Mutations in a minibinder against an archaeal LEA-2 domain protein

The target was an archaeal late embryogenesis abundant protein containing a LEA-2 subgroup domain.

Target sequence: MALANLARSNDIRRGTTFSSADCMVLRVAIQVTNLTGERYWDYDTPLPSQVQIAVNINIVGLDQKTESTVEAPFVFTVSYTPSIAQLSVKGKAQVTGDRSEVVQMTEEHKKNRPPPQTVIQAVSNIAMAEVIIMSKSLGIPPPLPPIGLPSETPPTQPIQRKEPRYTT

Starting binder sequence: QHPPTLNINIIITYRLHVDEDGEPYLIVDVEIVPEIIMPNGDVEVLGIRRRRPRYRRRRGSDEIEVEVLQ

Predicted complex (target, then binder):
């Protein structure tokens, strides 16, 4: 069961197929082991007109656990400047693939290559979802660039500030 | 000889501005820097991506429009 890409092109018609056989069939399950969130900014003080959010995604390694599984520990941190909040998500990605895929992944890693994009994306998606929940609970802007045209949500809280005139 | 670490740094800066007509708008700067940190401490930057969208309320409406700055 691969993570589906909606743009999966089935452009090619025939001929030669195997497009599906060419797809990586990695399954990634994310196990969150630690969630931390702390707000420092006083609730009675409006947020400043400029806020910087630093997100760090760290994937420490790719540890083969069985012939078909690899484990990748990760840490996802979010820091706000000025001192508004600090958030973190820690866990492990459990990656399942066939034997040749697993071997390829671990061999590429030994050559100082990054993990597969599927793993990076899964870690990022799940950790960001947790961060969004924590940021909402703490009343701080989430670390999402307000891009992706909002399908049904307005821009994040920083855009909806009522009085834009701040002094930092 | 040891597994390298993937590290991705994303710096998002929200800046609230007011245009000449007194209308507020938000500029968001995003910088993404993926890198591989090798066991010996050397760092290889895999690329840098930057975006700077601008968001403002459409005049006479509650809708927000997005304009990508270059």
């Amino acid at each position: 069961m691969a993570l589906a890409n909606l743009a999966r092109s089935n452009d090619i018609r025939r001929g030669t197929t195997f497009s599906s056989a060419d797809c990586m069939v990695l399954r990634v399950a994310i196990q969150v082991t630690n969630l931390t969130g702390e707000r420092y900014w006083d609730y009675d003080t409006p947020l400043p007109s400029q806020v910087q959010i630093a997100v760090n995604i760290n994937i420490v390694g790719l540890d083969q656990k069985t012939e078909s599984t690899v484990e990748a520990p990760f840490v996802f941190t979010v820091s706000y400047t000025p001192s508004i909040a600090q958030l973190s998500v820690k866990g492990k990605a459990q990656v399942t693939g066939d034997r040749s895929e697993v071997v390829q992944m671990t061999e590429e890693h030994k050559k100082n290559r990054p993990p597969p994009q599927t793993v990076i994306q899964a870690v990022s998606n799940i950790a960001m979802a947790e961060v969004i929940i924590m940021s909402k609970s703490l009343g701080i802007p989430p670390p999402l660039p307000p891009i992706g045209l909002p399908s049904e949500t307005p821009p994040t809280q920083p855009i909806q500030r009522k009085e834009p005139r701040y002094t930092t | 000889q040891h597994p390298p670490t993937l590290n991705i740094n994303i710096i998002i800066t929200y800046r609230l501005h007011v245009d000449e007509d007194g209308e507020p708008y938000l500029i968001v700067d995003v910088e993404i820097v993926p890198e591989i940190i090798m066991p010996n401490g050397d760092v290889e930057v895999l690329g840098i991506r930057r975006r700077r969208p601008r968001y403002r309320r459409r005049r006479g409406s509650d809708e927000i429009e997005v304009e990508v700055l270059q």

All structures and changes in binding described here came from computation, and none was measured.

The first mutant combined Y14L and Y55I, with the starting binder as the template. Y14 paired its backbone with target V51, lay against I53 and P146, and hydrogen-bonded to the backbone of P142 and L144, while binder Y55 touched target I159. The predicted interaction was undisturbed by the two mutations. In a shifted pose, L14 kept the backbone pairing and met target P141, whereas I55 had no lasting partner. The tyrosine contacts therefore seemed dispensable in this setting.

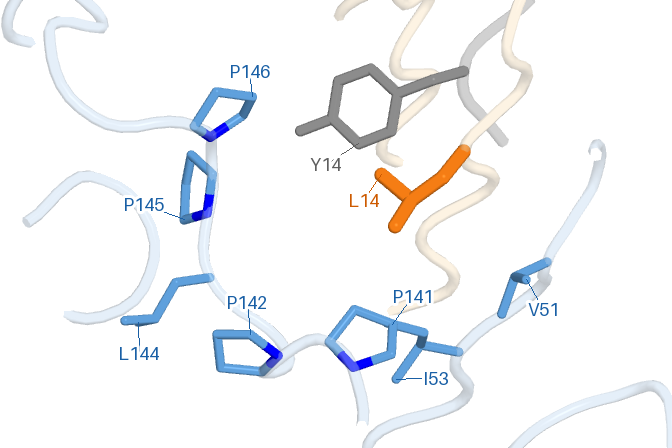
Y14L, with the old side chain in gray, the new one in orange and target residues, including V51, I53 and P141, in blue. The close-ups each come from a single predicted structure, whose polar contacts are dashed; the text follows the consensus of the predictions, so the two can differ.

The second mutant carried Y55W, enlarging the ring that touched target I159. With this mutation in place, the binder was predicted to match the template, which was kept. The pose moved, and W55 rested on target P145, P146 and I147, apparently trading one nonpolar patch for another of similar value.

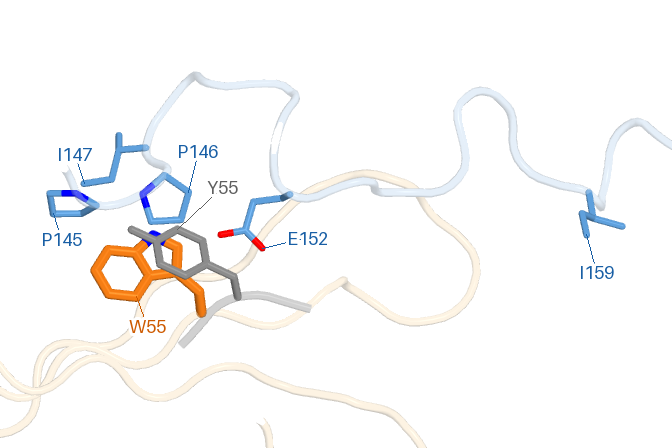
Y55W with target P145, P146, I147 and I159.

I10Y altered a residue of the binder's first strand that met target V55 through both backbone and side chain. When this mutation was made, predicted binding fell sharply. The mutant could not be placed reliably on the target, so its contacts were unknown. A tyrosine ring may have been too bulky for the space beside the paired strands.

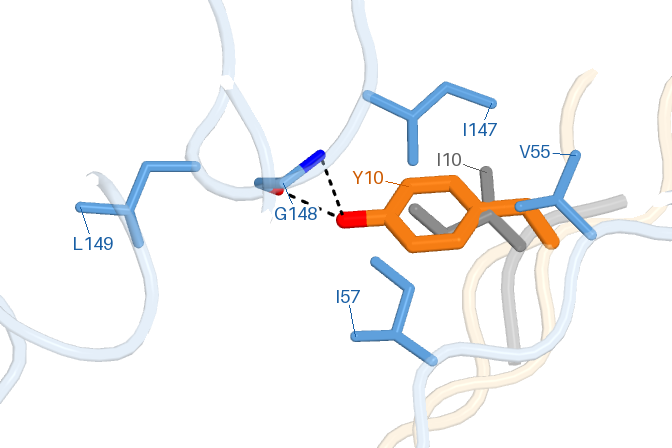
I10Y with target V55, I57 and I147.

In the same strand, I12Q replaced an isoleucine that paired with the backbone of target I53 and leaned on P143. Owing to this mutation, the modelled interaction was greatly reinforced, and the mutant became the template. The pose shifted, but Q12 kept the same partners, so the contacts did not explain the gain. Possibly a polar amide suited the exposed backbone of the target's proline-rich loop better than a branched hydrocarbon did.

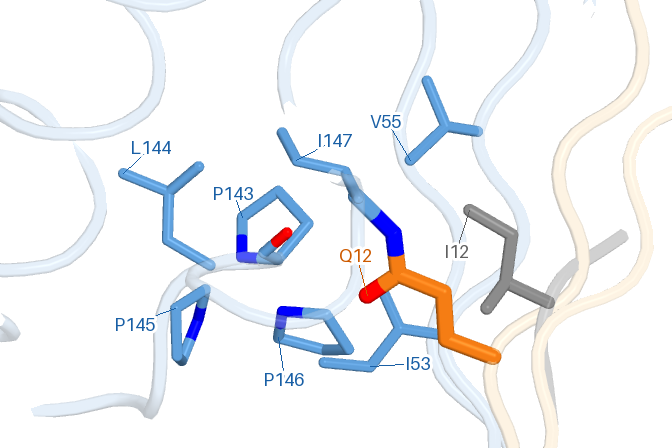
I12Q with target I53, P143 and L144.

Q12F then put an aromatic ring in place of that glutamine beside target I53 and P143. With it, the binder was predicted to underperform the template. F12 kept the backbone pairing and pressed against target I53, V55 and P143, and binder L26 reached target P146. However, binder I10 and I11 lost their packing against target V55 and A54, respectively, suggesting that the ring made room for itself at its neighbours' expense.

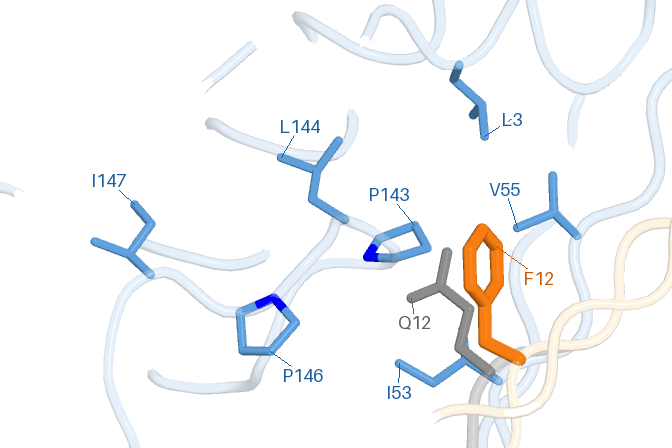
Q12F with target I53, V55 and P143.

N7I replaced a first-strand asparagine that hydrogen-bonded to target N56 and N58. On making this change, computed binding dropped steeply. I7 still touched N58 but formed neither bond, and in the altered pose binder T13 lost its bond to target Q52 and binder P3 left target G61. The polar partners of position 7 probably needed hydrogen bonds that a hydrocarbon could not supply.

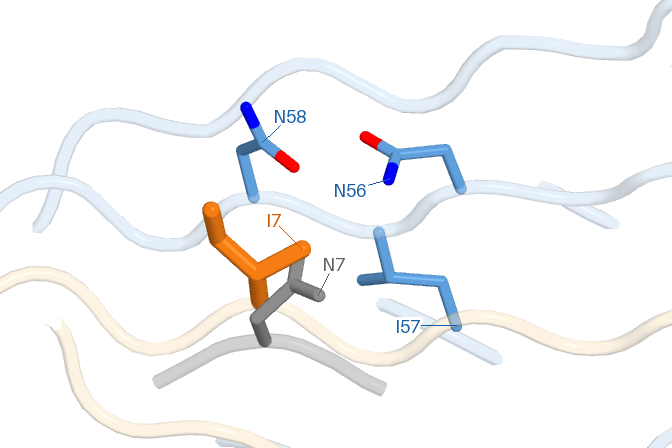
N7I with target N56, I57 and N58.

I10V trimmed one carbon from the side chain lying on target V55. The mutation left the predicted interaction essentially undisturbed and was not retained. V10 stayed paired with the V55 backbone, while its side chain met target I147 in a shifted pose. Valine, also nonpolar, β-branched and well suited to strands, seemed an adequate substitute.

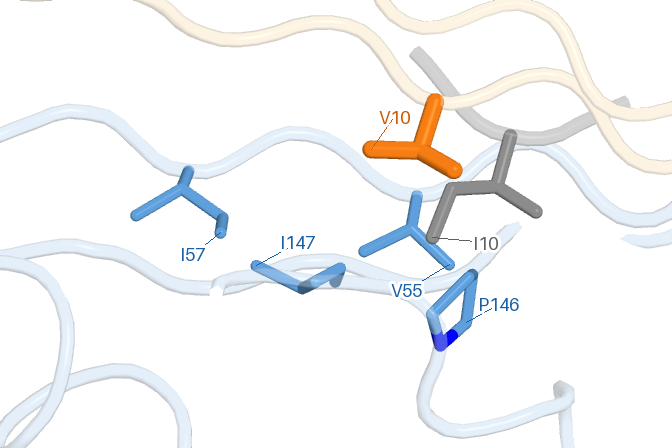
I10V with target V55 and I147.

The next mutant combined I10E, L46Q and V66W. I10 lay on target V55, the loop residue L46 grazed target P114, and V66, in the binder's fifth strand, had no stable partner. With all three in place, the binder was predicted to fall far short of the template. E10 kept its backbone pairing but lost the packing, neither Q46 nor W66 engaged the target, and binder I36 parted from target N112. A charge in the nonpolar surroundings of position 10 was a plausible cause, although it was not tested alone.

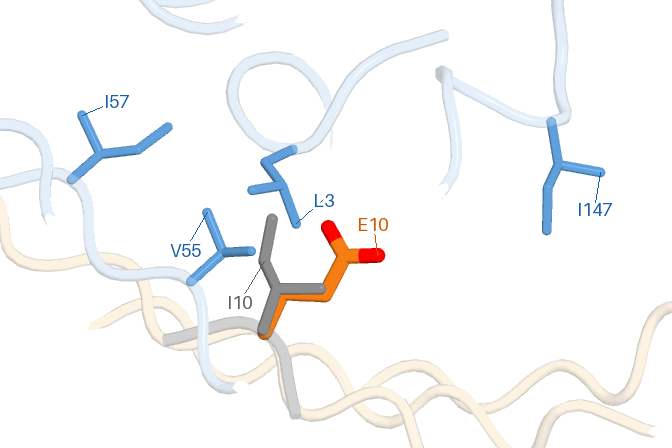
I10E with target V55, I57 and I147.

I36E changed a second-strand residue that rested on target N112 and P114. When it was introduced, predicted binding went down markedly. No dependable bound arrangement emerged, leaving no new contacts to inspect. Glutamate was presumably a poor replacement for a hydrophobic side chain covering a proline ring.

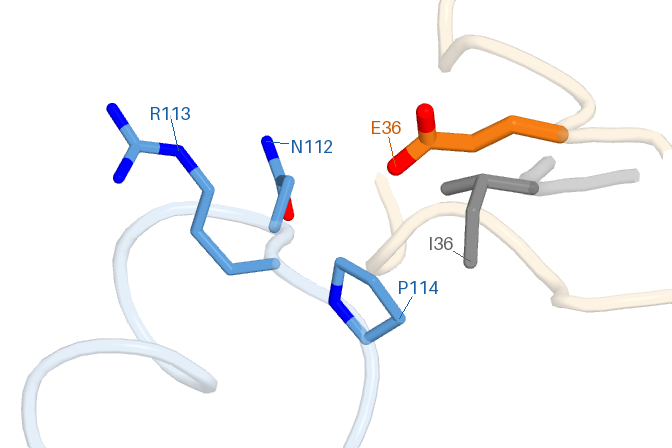
I36E with target N112, R113 and P114.

R49A removed a fourth-strand arginine that had no persistent contact with the target. The modelled interaction was unaffected by the mutation, and the template stood. Although the pose moved, A49 likewise found no partner, consistent with a position that contributed little.

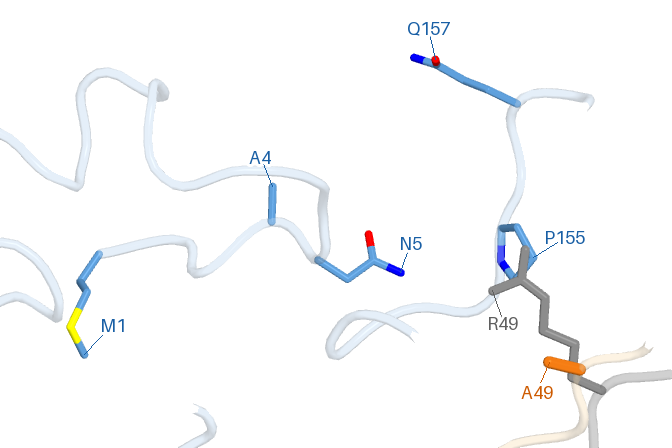
R49A with target M1, A4, N5, P155 and Q157.

Q12Y, Y14I and L46H were made together. Q12 met target I53 and P143; Y14 paired with target V51, touched I53 and bonded to the L144 backbone; and binder L46 brushed target P114. Carrying these mutations, the binder was expected to underperform the template by a wide margin. Its placement was too uncertain to assign contacts. The ring at position 12 may have crowded the site, as phenylalanine seemed to, but the three effects could not be separated.

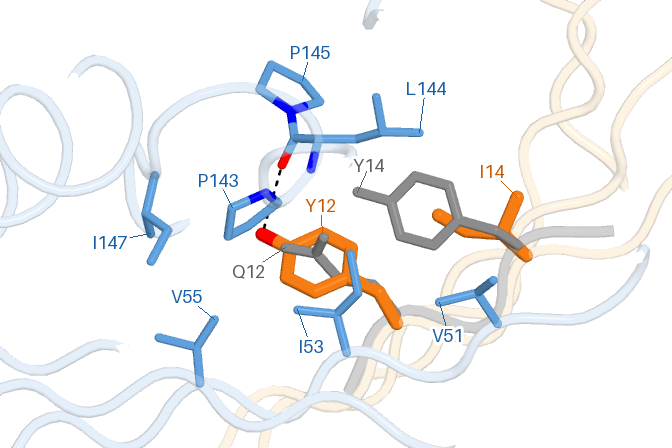
Q12Y and Y14I with target V51, I53, P143 and L144.

R49F exchanged the unengaged fourth-strand arginine for an aromatic residue. With this change, predicted binding stayed put, and arginine was kept. Binder F49 and I32 both reached target P150 as the pose adjusted. Added nonpolar contact thus did not necessarily bring a benefit, and position 49 appeared tolerant of very different side chains.

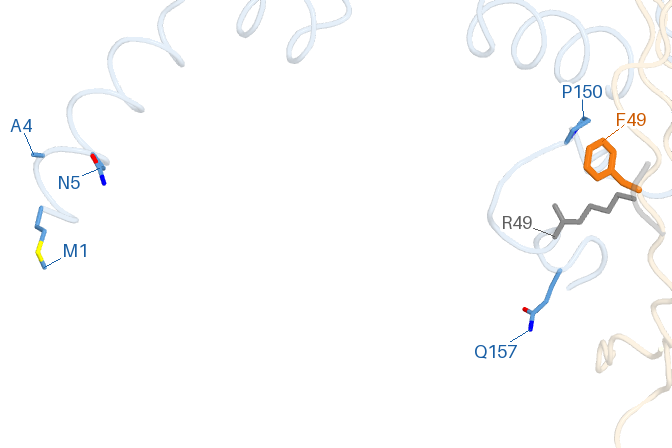
R49F with target P150 and Q157.

Another mutant paired P53L with E63P. P53, in the binder's fourth strand, made no sustained contact, whereas its loop residue E63 formed a salt bridge with target R165. Due to the two mutations, the predicted interaction was reinforced, and both entered the template. In the new pose, L53 only skimmed target L144 and P63 had no partner, which hardly accounted for the gain. Replacing a proline, which lacks a backbone amide hydrogen, may have steadied the strand, but neither mutation was examined alone.

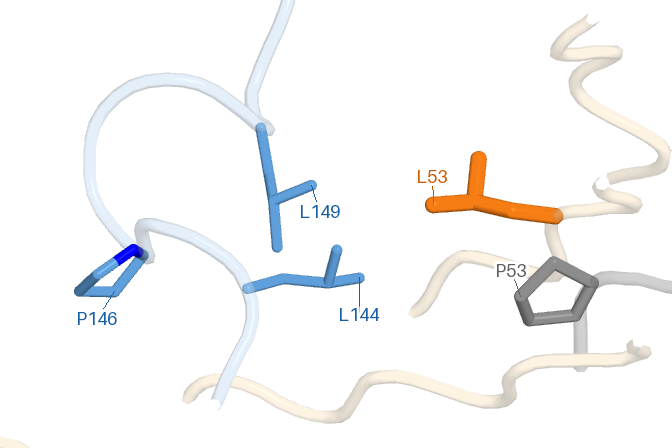
P53L with target L144, P146 and L149.

P3S, T5Q and the reversion P63E came next. Near the binder's N terminus, P3 touched target G61 and T5 touched target V60, while binder P63 was unengaged. With the three in place, the mutant was predicted to outbind the template, and replaced it. S3 lightly touched target V60, G61 and H109, and E63 made no firm contact. Q5 stayed on V60 and added a hydrogen bond to target N58, as did the backbone of binder L6. The longer amide may have helped secure this end of the strand, though no single mutation could be credited.

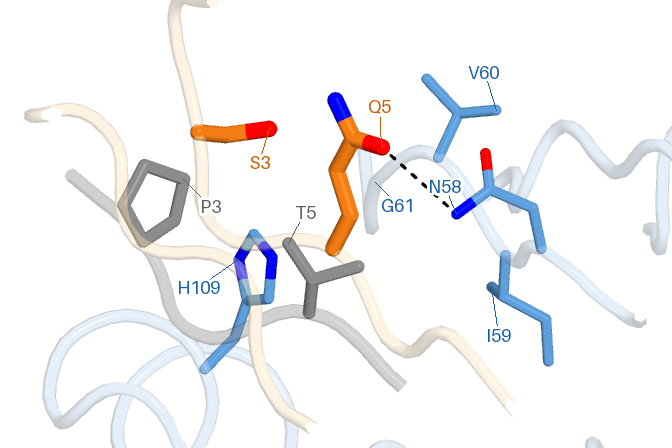
T5Q and P3S with target N58, V60, G61 and H109.

Q12E introduced a negative charge with little change in shape. In this template, Q12 paired with target I53, lay against L144 and hydrogen-bonded to the L144 backbone. When the mutation was made, computed binding went up, and it was carried forward. E12 preserved those contacts and added target P143, although binder Y14 and Y55 lost their contacts with L144. A carboxylate may have accepted a hydrogen bond from the loop backbone more strongly than the amide had.

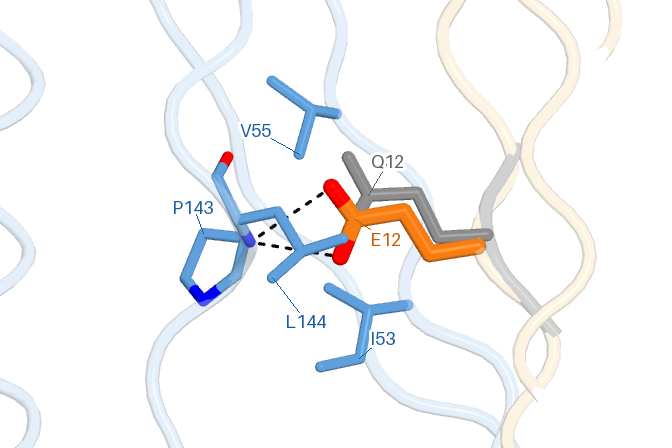
Q12E with target I53, P143 and L144.

L16R was combined with E63D. L16 met target S49 through backbone and side chain, and binder E63 now rested on target P158. The pair left the modelled interaction about as it was, and neither was adopted. R16 reproduced both contacts with S49, while the shorter D63 lost P158. Position 16 probably relied mainly on its backbone, and the loop contact seemed to matter little.

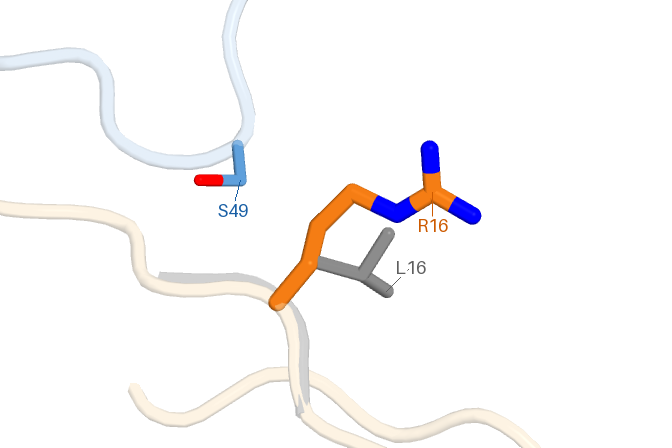
L16R with target S49, the old binder superimposed on the new pose.

E12K reversed the charge of the residue that paired with target I53 and contacted P143 and L144. With lysine in place, the binder was predicted to underperform the template. K12 retained only the backbone pairing, and as the pose shifted, binder I10, I11 and M38 lost contact with target P146, A54 and N112, respectively. The lysine side chain cannot accept a hydrogen bond, which fitted the inference that this site preferred an acceptor such as glutamine or glutamate.

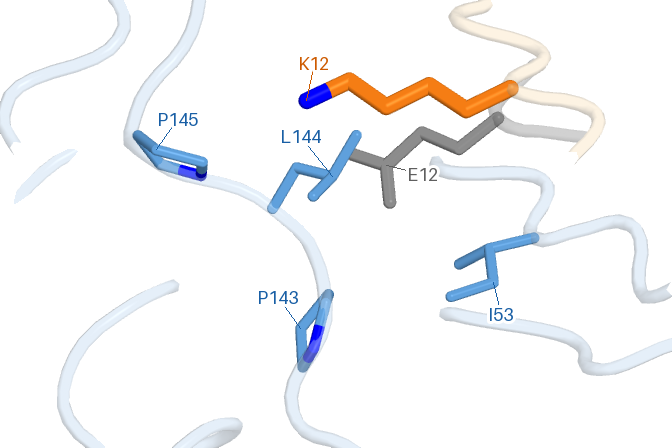
E12K with target I53, P143 and L144.

V30N, M38L and V66I were introduced together. In the second strand, V30 touched target L149 and M38 touched target N112, while binder V66 lay on target I159. On making these mutations, predicted binding went down. L38 held on to N112, but N30 and I66 had no regular partners. Binder I8 gained packing against target I57, whereas N7 lost its bond to target N58 and I10 left target P146. Placing a polar residue opposite L149 may have been costly, although the other two mutations could have contributed.

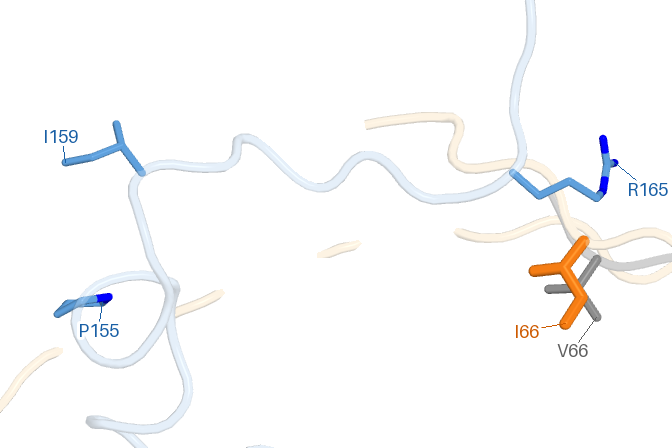
V66I with target P155, I159 and R165.

The best design overall was the template established by Q12E, which differed from the start by P3S, T5Q, I12E and P53L. It was predicted to bind far better than the starting binder, and its interface was modelled with confidence.

Final binder sequence: QHSPQLNINIIETYRLHVDEDGEPYLIVDVEIVPEIIMPNGDVEVLGIRRRRLRYRRRRGSDEIEVEVLQ

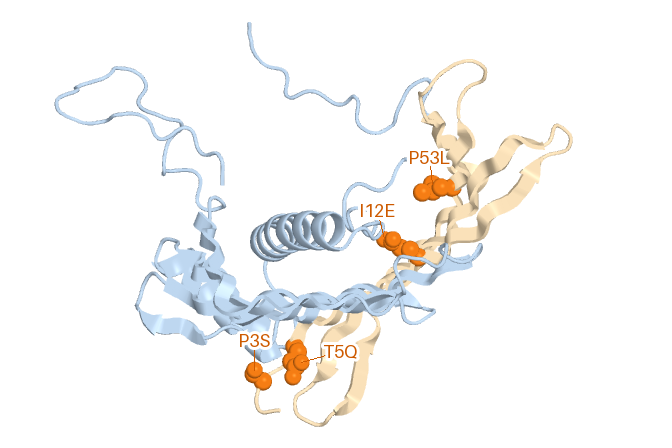
The whole final complex, with the target in pale blue, the binder in pale orange and side chains differing from the start as orange spheres.

Taken together, the predictions favoured a binder whose first strand paired, through the backbones of the even-numbered residues from 6 to 16, with the target segment from I59 to S49. Along that strand they favoured amides at binder positions 5, 7 and 9 facing target N56 and N58, with the clearest evidence for N7. Position 10 suited a compact, branched hydrophobic residue, either isoleucine or valine. Position 12 did best with glutamate, followed by glutamine, beside target P143 and L144. Binder L6 against target I59, P115 and I120, and binder T13 and R15 bonding to target Q52 and Q50, also formed part of the modelled interface, although they were never varied.

Beyond that strand, the predictions favoured keeping hydrophobic I36 against target N112 and P114 and, less certainly, nonpolar residues at binder positions 30 and 53 near target L149 and P150. Binder positions 16, 49 and 55 tolerated the substitutions tried. The changes to avoid were a hydrocarbon side chain at position 7, a large ring or probably a charge at 10, an aromatic or positive residue at 12, and an acidic residue at 36.